Interviewer: The target is a halobacterial output domain-containing protein from Natrialbaceae: MSSTDDSMDSADSQDGTVVTTFDPTGTERASEAIVTAVAAVHDTDRKSLGPLYDAVDPDALNALVAHAHRVADAATHELWFVYEGLDIGVRTDGEIHVRDSSTQAK

The starting nanobody, numbered sequentially along its chain, is: DVQLVESGGGVVQPGGSLRLSCVASGYTYSFLWTGWYRQAPGKEREKVAHITSGGSTEYADSAKGRFTISRDESKNTVYLQMNSLRPEDTAAYYCRARASGSGEKYWGQGTLVTVSS

Predicted complex (target, then binder):
């Protein structure tokens, strides 16, 4: 059995972006992976986050990822939205990018 | 270097109120989140309240309805308003925050709250 959650852990990024991955052909849906990643960034329970639906339709998002894998030579699609004060970038190849929506300090 | 400094602790009778403050200095970016934790003598430190950069809040069951976390961005300050205080709220209260950009987490030094008659 592969190590738990290692494939979903983010790597530190040079520009403050946290990148994590999910298997777009696996059983975990993109919507679930997003909520897990955001909960980790905020160090909070998934249940304490606002519903993803307020930021993006999770069924539409999951359908987009699934469709991209049916079309074998399709270009990677990328969708960006704000969720929980973070810029979320979802790539249909299974990358999730989490950026701080507000980079201005002071 | 980031420093978190708590204030506002003290001795209060049951049913009283206190407002704790956590002031951040030495940091030029916002925090991803700020939280309040407490540790009673002989107990493990526990999360009391949490606020994200998106404004979502989380409270321990023992704090719900009595405590309110809030943020004043203009003063780099996070507050914990504690109402209807009980003797079991007696603890050292600590501020914790996670910096945006670096992702590093910081603790404050703590402020003591004593609720007794």
């Amino acid at each position: 059995m592969s190590s738990t959650d290692d494939s979903m852990d983010s790597a530190d990024s040079q520009d403050g972006t946290v990148v994590t991955t999910f298997d777009p052909t696996g059983t975990e849906r993109a919507s679930e992976a997003i909520v897990t990643a955001v909960a980790a960034v905020h160090d909070t329970d998934r249940k304490s986050l606002g519903p993803l639906y307020d930021a993006v339709d999770p069924d539409a998002l999951n359908a987009l990822v699934a469709h991209a894998h049916r079309v074998a030579d399709a270009a990677t699609h990328e969708l960006w939205f704000v969720y929980e004060g973070l810029d979320i970038g979802v790539r249909t190849d299974g990358e999730i990018h989490v950026r701080d929506s507000s980079t201005q300090a002071k | 270097d980031v420093q978190l400094v708590e204030s506002g602790g003290g001795v209060v009778q049951p049913g009283g109120s206190l407002r704790l403050s956590c002031v951040a200095s030495g940091y030029t970016y916002s925090f991803l989140w700020t939280g309040w934790y407490r540790q009673a003598p002989g107990k493990e430190r526990e999360k009391v309240a949490h606020i994200t950069s998106g404004g979502s809040t989380e409270y321990a069951d023992s704090a719900k309805g009595r405590f309110t976390i809030s943020r004043d961005e203009s003063k780099n300050t996070v507050y914990l308003q504690m109402n209807s205080l009980r003797p079991e709220d007696t603890a050292a209260y600590y501020c914790r925050a996670r910096a945006s950009g670096s992702g590093e987490k910081y603790w404050g030094q703590g402020t003591l709250v004593t609720v007794s008659s």

Every structure and binding outcome here comes from computational prediction rather than measurement.

Do the binder mutations R98→F and S100→E weaken its predicted hold? In CDR3, R98 forms a salt bridge with target D43 and hydrogen-bonds to the backbone of A40 and V41. S100 rests against target D100 and hydrogen-bonds to it.

Designer: Yes, the predicted hold is reduced, and no reliable binding pose emerges. Removing a positive charge and adding a negative one probably suits these target aspartates poorly.

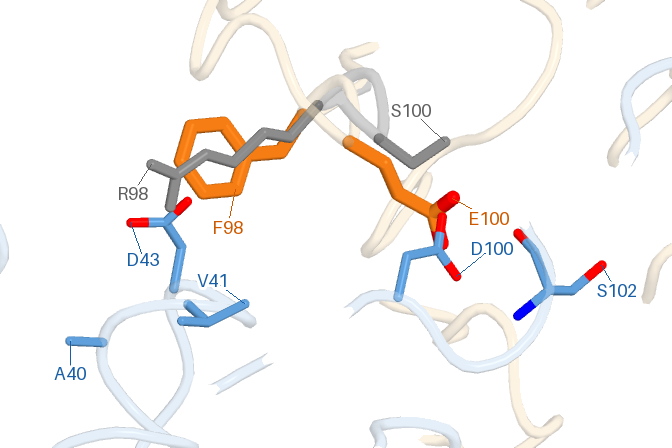
R98→F and S100→E overlaid on the baseline pose near target D43 and D100, with old side chains gray, new ones orange and target residues blue. The close-ups each come from a single predicted structure, whose polar contacts are dashed; a bond that most other predictions lack is treated as absent in the text.

Interviewer: How does G54→L with S56→P compare with the baseline? In CDR2, G54 grazes target E84 and G85, and S56 hydrogen-bonds to E84.

Designer: It falls short in predicted affinity, and its placement is uncertain. Proline has no hydroxyl to offer E84, and both mutations restrict the backbone, which may distort the loop.

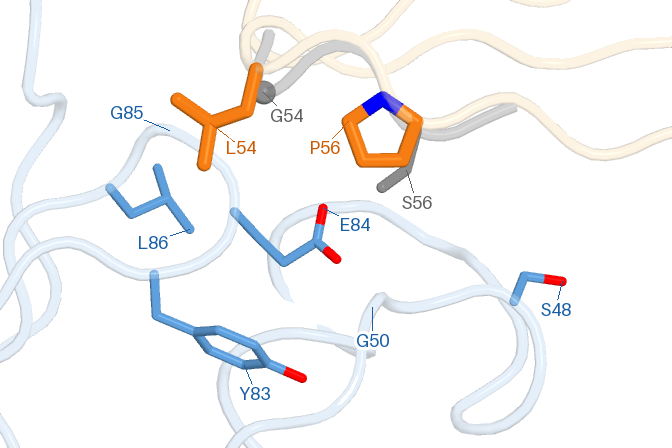
G54→L and S56→P overlaid on the baseline pose near target E84 and G85.

Interviewer: Suppose someone swaps in H50→Y and T52→I. H50 hydrogen-bonds to the backbone of target H42 and leans on D43, while T52 sits against H42. Is that an upgrade?

Designer: No, a predicted downgrade, without a dependable pose. Tyrosine may be too long to preserve the histidine's hydrogen bond, though the two mutations are not separated here.

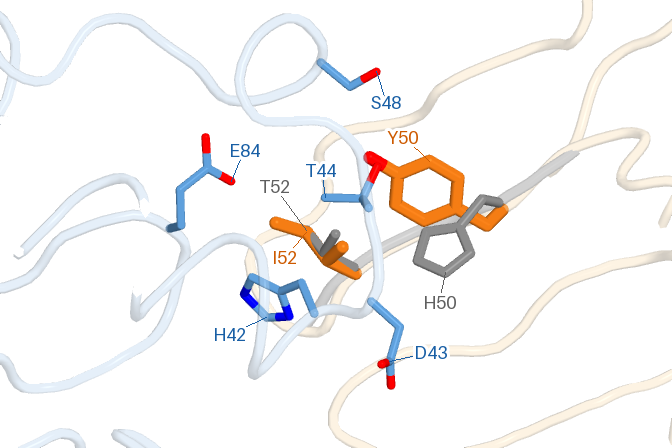
H50→Y and T52→I overlaid on the baseline pose near target H42 and D43.

Interviewer: Is L32→P with S53→N predicted to bind less well? L32, in CDR1, touches target V41 and makes a backbone hydrogen bond to H42. S53 just brushes target H42, E84, G85 and L86.

Designer: Yes, it is expected to bind less well, and its contacts are unresolved. Proline lacks an amide hydrogen and constrains the chain, so it could disrupt that backbone interaction.

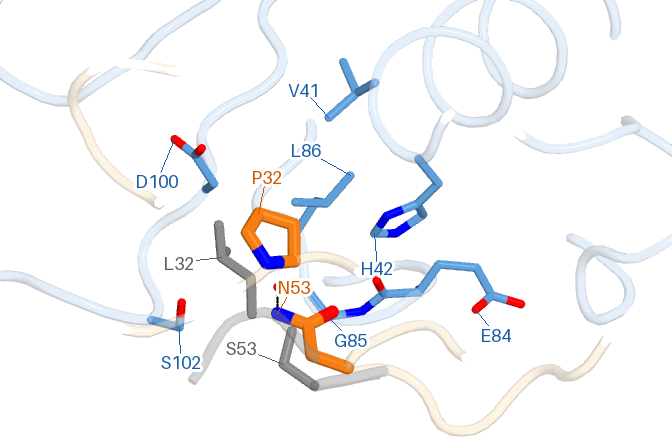
L32→P and S53→N beside target V41, H42 and E84.

Interviewer: Is modelled binding better after Y29→M, S53→N and S100→N, or not? Y29 has no consistent partner, S53 makes only glancing contacts, and S100 hydrogen-bonds to target D100.

Designer: It is predicted to be worse. With no trustworthy pose, the contacts don't explain why.

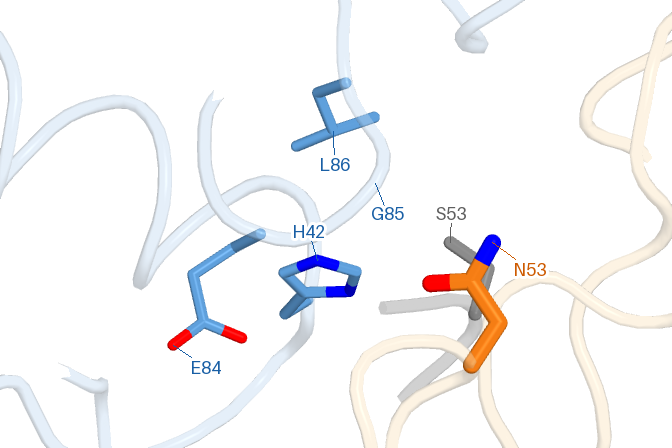
S53→N beside target H42, E84, G85 and L86.

Interviewer: Do Y29→R, W33→Y and S53→D loosen the predicted hold? Y29 and S53 contribute little contact, but W33 lies against target H42 and D43 and hydrogen-bonds to D43.

Designer: Yes, the modelled hold is weaker, with no clear placement. Tyrosine may not replace tryptophan's broad ring, and the new aspartate could be repelled by target E84.

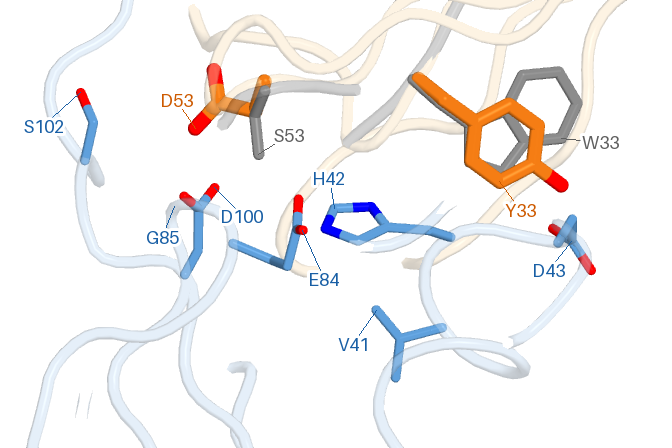
W33→Y and S53→D overlaid on the baseline pose near target H42, D43 and E84.

Interviewer: How does the mutant with G54→R, S56→F and S100→T compare? G54 skims target E84 and G85, while S56 and S100 hydrogen-bond to target E84 and D100, respectively.

Designer: Its computed affinity falls below the baseline's, and the pose is uncertain. Phenylalanine cannot keep the hydrogen bond to E84, which may be part of the cost.

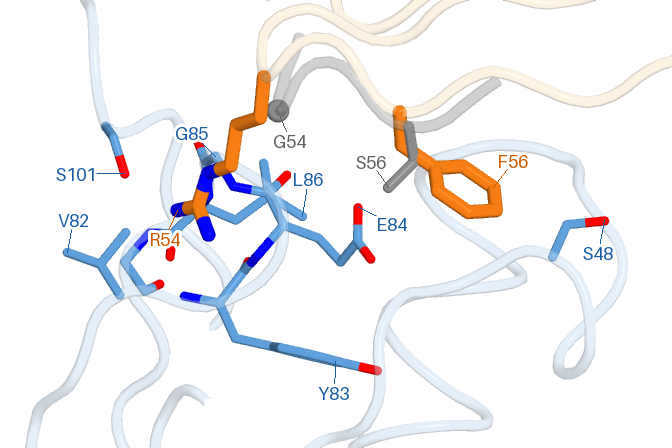
S56→F and G54→R overlaid on the baseline pose near target Y83, E84 and G85.

Interviewer: Would Y29→D, S30→V and L32→M in CDR1 be an upgrade? Y29 has no lasting contact, S30 grazes target D100 and S102, and L32 engages target V41 and H42.

Designer: No, a predicted downgrade, so the starting design remains the baseline. Extra negative charge may be unwelcome on this acidic target, but there is no reliable pose to support that explanation.

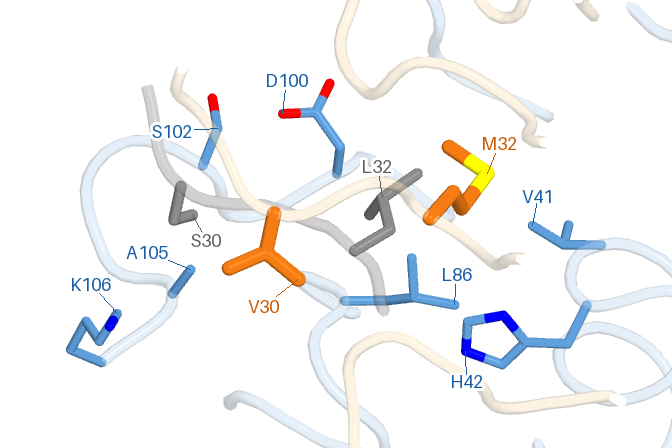
L32→M and S30→V beside target V41, H42, D100 and S102.

Interviewer: Is L32→T with S100→R expected to bind less well? It replaces the leucine against target V41 and H42, and the serine bonded to target D100.

Designer: No, it is predicted to bind far better and becomes the baseline. Both new side chains press against target D100, T32 with a hydrogen bond and R100 with a salt bridge. R100 also touches target S102 and hydrogen-bonds to the backbone of G85.

Elsewhere, binder T52 and S53 gain hydrogen bonds to target E84. W33 trades its bond to target D43 for one to the V41 backbone, while R98 loses its links to both. Pairing a hydroxyl and a positive charge with one carboxylate plausibly drives the gain, but neither mutation can take the credit alone.

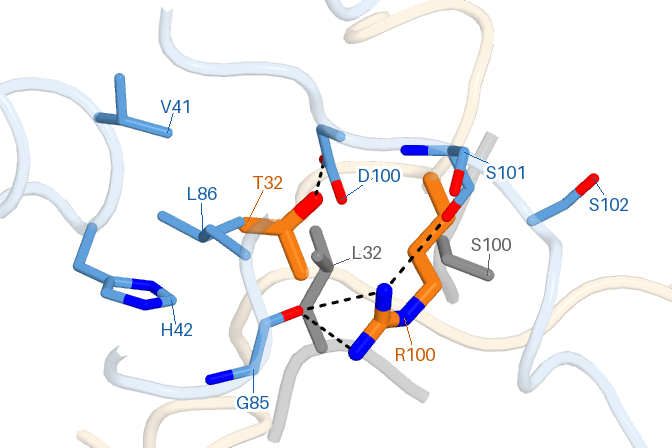
S100→R and L32→T beside target G85, D100 and S102.

Interviewer: Is computed binding better after adding S30→L, G54→V and G101→K? S30 now has no steady partner, G54 brushes target E84 and G85, and G101 makes backbone-to-backbone hydrogen bonds with target G16 and D100.

Designer: Not better. Predicted binding is about unchanged, so the baseline stays. L30, V54 and K101 touch target Q104, E84 and S102, respectively, and binder K47 and E58 gain polar contacts. However, position 101 loses its backbone bond to D100, and T52 and S53 lose their bonds to E84. The gains and losses may cancel.

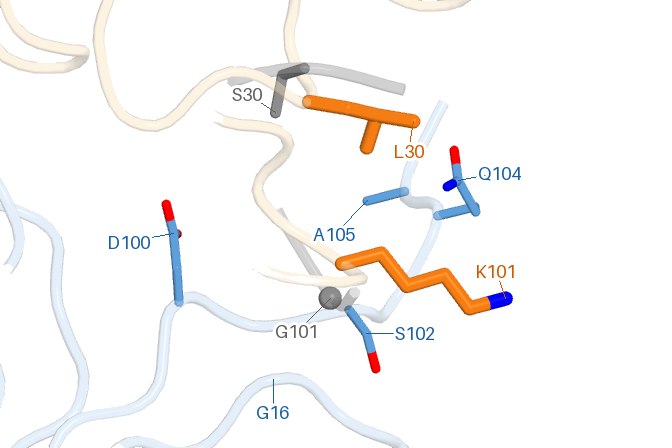
G101→K and S30→L beside target G16, D100, S102 and Q104.

Interviewer: Do T52→I, S53→V and S56→R reduce the modelled hold? All three old CDR2 residues hydrogen-bond to target E84, S53 to its backbone, and T52 also touches H42.

Designer: No, the predicted hold becomes firmer, and these mutations join the baseline. I52 keeps the contact with target H42, V53 nestles against G85 and Q104, and R56 lies along L49 and E84, forming a salt bridge with the latter. Binder K47 gains a salt bridge to target D43, while H50 and E58 gain hydrogen bonds to the D43 backbone and S48, respectively.

A charge pair flanked by nonpolar packing seems to suit this patch better than three small hydroxyl side chains. That holds even though R100 loses its salt bridge to target D100 and its bond to G85.

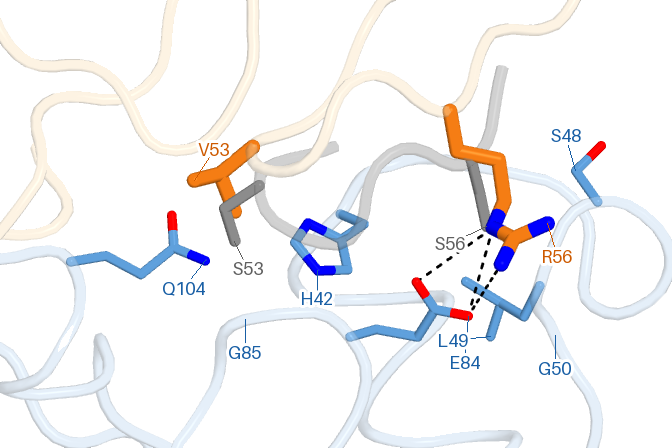
S56→R and S53→V beside target L49, E84, G85 and Q104.

Interviewer: How does the mutant with V53→I, R56→Y and R100→D compare? V53 touches target G85 and Q104, and R56 pairs with E84. R100 rests on target D100 and Q104 and hydrogen-bonds to the S101 backbone.

Designer: It falls far short in predicted affinity. I53 makes only faint contacts, and Y56 spreads over target S48, L49, G50 and E84 without a salt bridge. The binder's new aspartate hydrogen-bonds to target S102 but sits close to target D100. Losing an attraction while adding a repulsion probably outweighs tyrosine's wider packing.

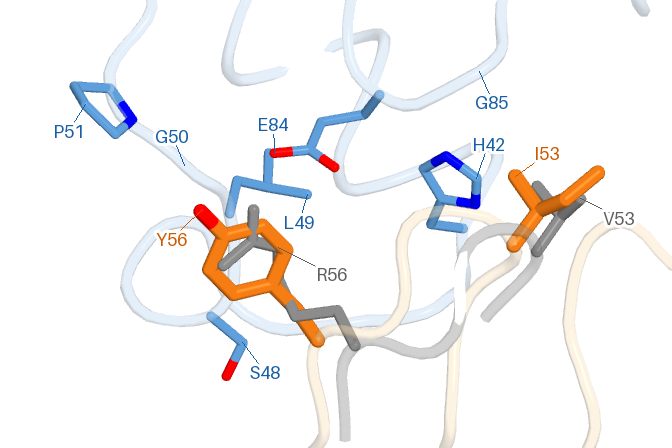
R56→Y and V53→I beside target S48, L49, G50 and E84.

Interviewer: Suppose S30→D, V53→S and R100→K go in. S30 grazes target Q104 and K106, V53 meets G85 and Q104, and R100 contacts D100, S101 and Q104. Is that an upgrade?

Designer: No, a computed downgrade. D30 finds no stable partner, S53 scarcely reaches the target, and K100 retains only the contact with target D100. Lost packing or the added negative charge could be responsible.

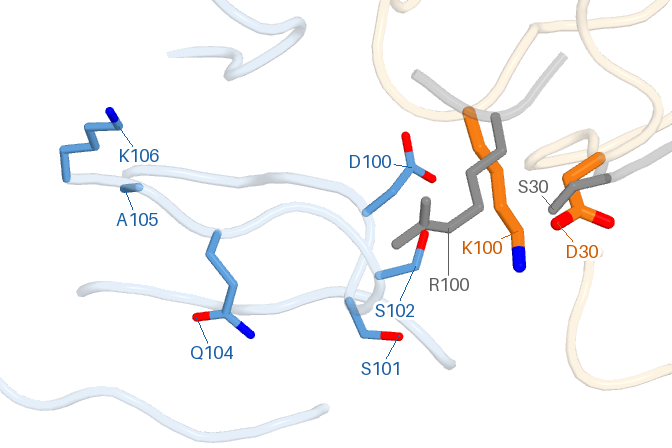
R100→K and S30→D beside target D100, S101, Q104 and K106.

Interviewer: Is the mutant with H50→Y, E58→L and R98→K predicted to bind less well? H50 hydrogen-bonds to the backbone of target H42 and D43. E58 bonds to target T44, S48 and the D45 backbone, despite D45's like charge. R98 now forms a salt bridge with target D100.

Designer: Yes, it is predicted to bind far less well, with no credible pose. Leucine cannot reproduce glutamate's hydrogen bonds, tyrosine may crowd the target backbone, and lysine has less reach than arginine. Both mutants containing H50→Y fare worse, though neither isolates it.

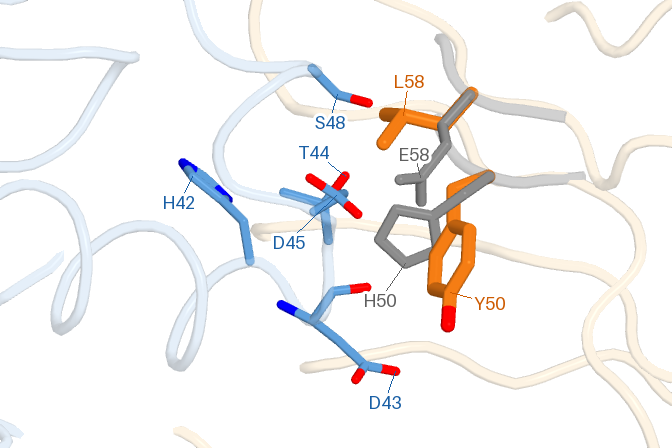
E58→L and H50→Y overlaid on the baseline pose near target H42, D43, T44 and S48.

Interviewer: Is modelled binding better after W33→Y and R98→M, or not? W33 covers target H42 and D43 and hydrogen-bonds to the V41 backbone, while R98 pairs with target D100.

Designer: It is predicted to be far worse, and the binder cannot be placed with confidence. Methionine cannot form the salt bridge, and tyrosine probably misplaces the hydrogen-bond donor. Either loss could dominate.

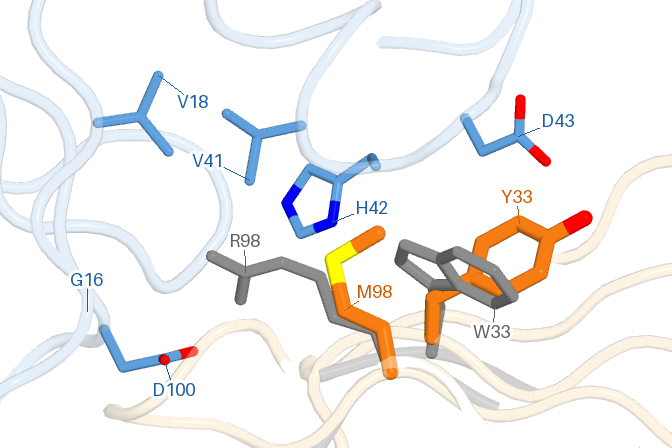
R98→M and W33→Y overlaid on the baseline pose near target V41, H42, D43 and D100.

Interviewer: Do S30→N and R100→K weaken the predicted hold? S30 lightly brushes target Q104 and K106, and R100 contacts target D100, Q104 and the S101 backbone.

Designer: No, the expected hold is essentially unaffected, and the baseline stays. N30 has no regular partner, and K100 touches only target D100. Lysine therefore seems an adequate substitute, which suggests that S30→D or V53→S explains the drop in the earlier mutant with R100→K.

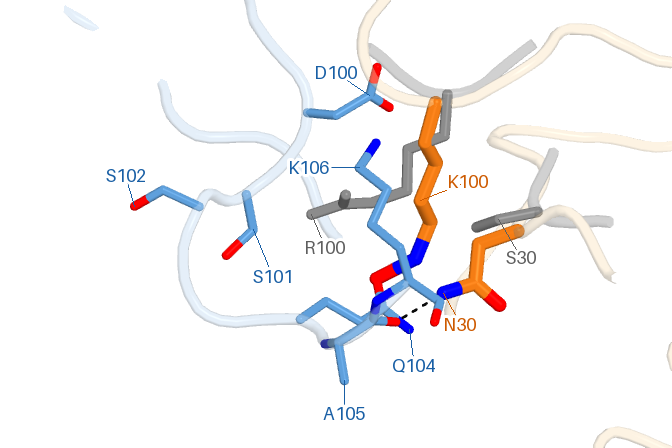
R100→K and S30→N beside target D100, S101, Q104 and K106.

Interviewer: How does T32→L with W33→F compare with the baseline? T32 hydrogen-bonds to target D100, and W33 bonds to the V41 backbone while lying against H42 and D43.

Designer: Its predicted affinity is far lower, and the pose shifts. L32 touches target H42, and F33 still covers H42 and D43, but both hydrogen bonds vanish. Binder R98 swaps its salt bridge with target D100 for a bond to the V41 backbone, V53 leaves G85, and R100 loses its bond to S101. The polar groups at 32 and 33 may align the binder in a way that packing alone cannot.

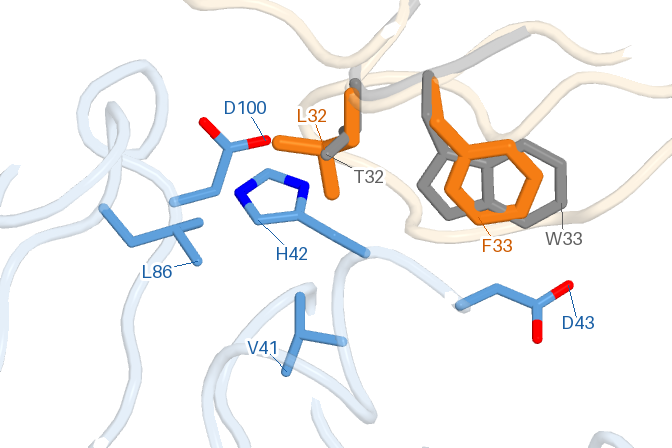
W33→F and T32→L near target V41, H42, D43 and D100, with the baseline binder overlaid on the new pose.

Interviewer: Which design is best overall?

Designer: The one carrying L32→T, T52→I, S53→V, S56→R and S100→R. It is predicted to bind far better than the start, with a confidently modelled interface. Its sequence is: DVQLVESGGGVVQPGGSLRLSCVASGYTYSFTWTGWYRQAPGKEREKVAHIIVGGRTEYADSAKGRFTISRDESKNTVYLQMNSLRPEDTAAYYCRARARGSGEKYWGQGTLVTVSS

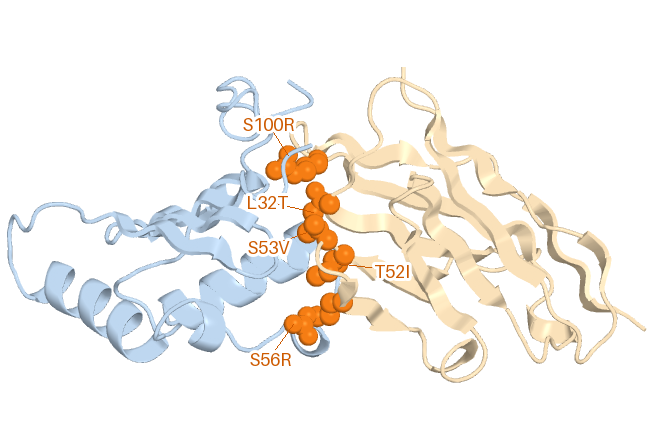
The final complex, with the target pale blue, the binder pale orange and side chains that differ from the start as orange spheres.

Interviewer: What does this target want from a binder?

Designer: The predictions favor hydrogen-bond donors and positive charges facing three acidic target residues. Target D100 takes threonine at binder position 32, arginine at 98, and arginine or apparently lysine at 100. Target E84 takes arginine at 56, and target D43 is met by framework Y37 and K47.

Along the target stretch from V41 to S48, they favor keeping binder W33, H50 and E58, which combine packing with hydrogen bonds to the target backbone. Branched nonpolar I52 and V53 add packing, and G101 contributes through its backbone.

They disfavor combinations that put an acid at 53 or 100, put proline at 32 or 56, replace W33 with a smaller ring, or remove the charge at 98. Since every mutant carries several mutations, these preferences are firmer for the combinations than for any single residue.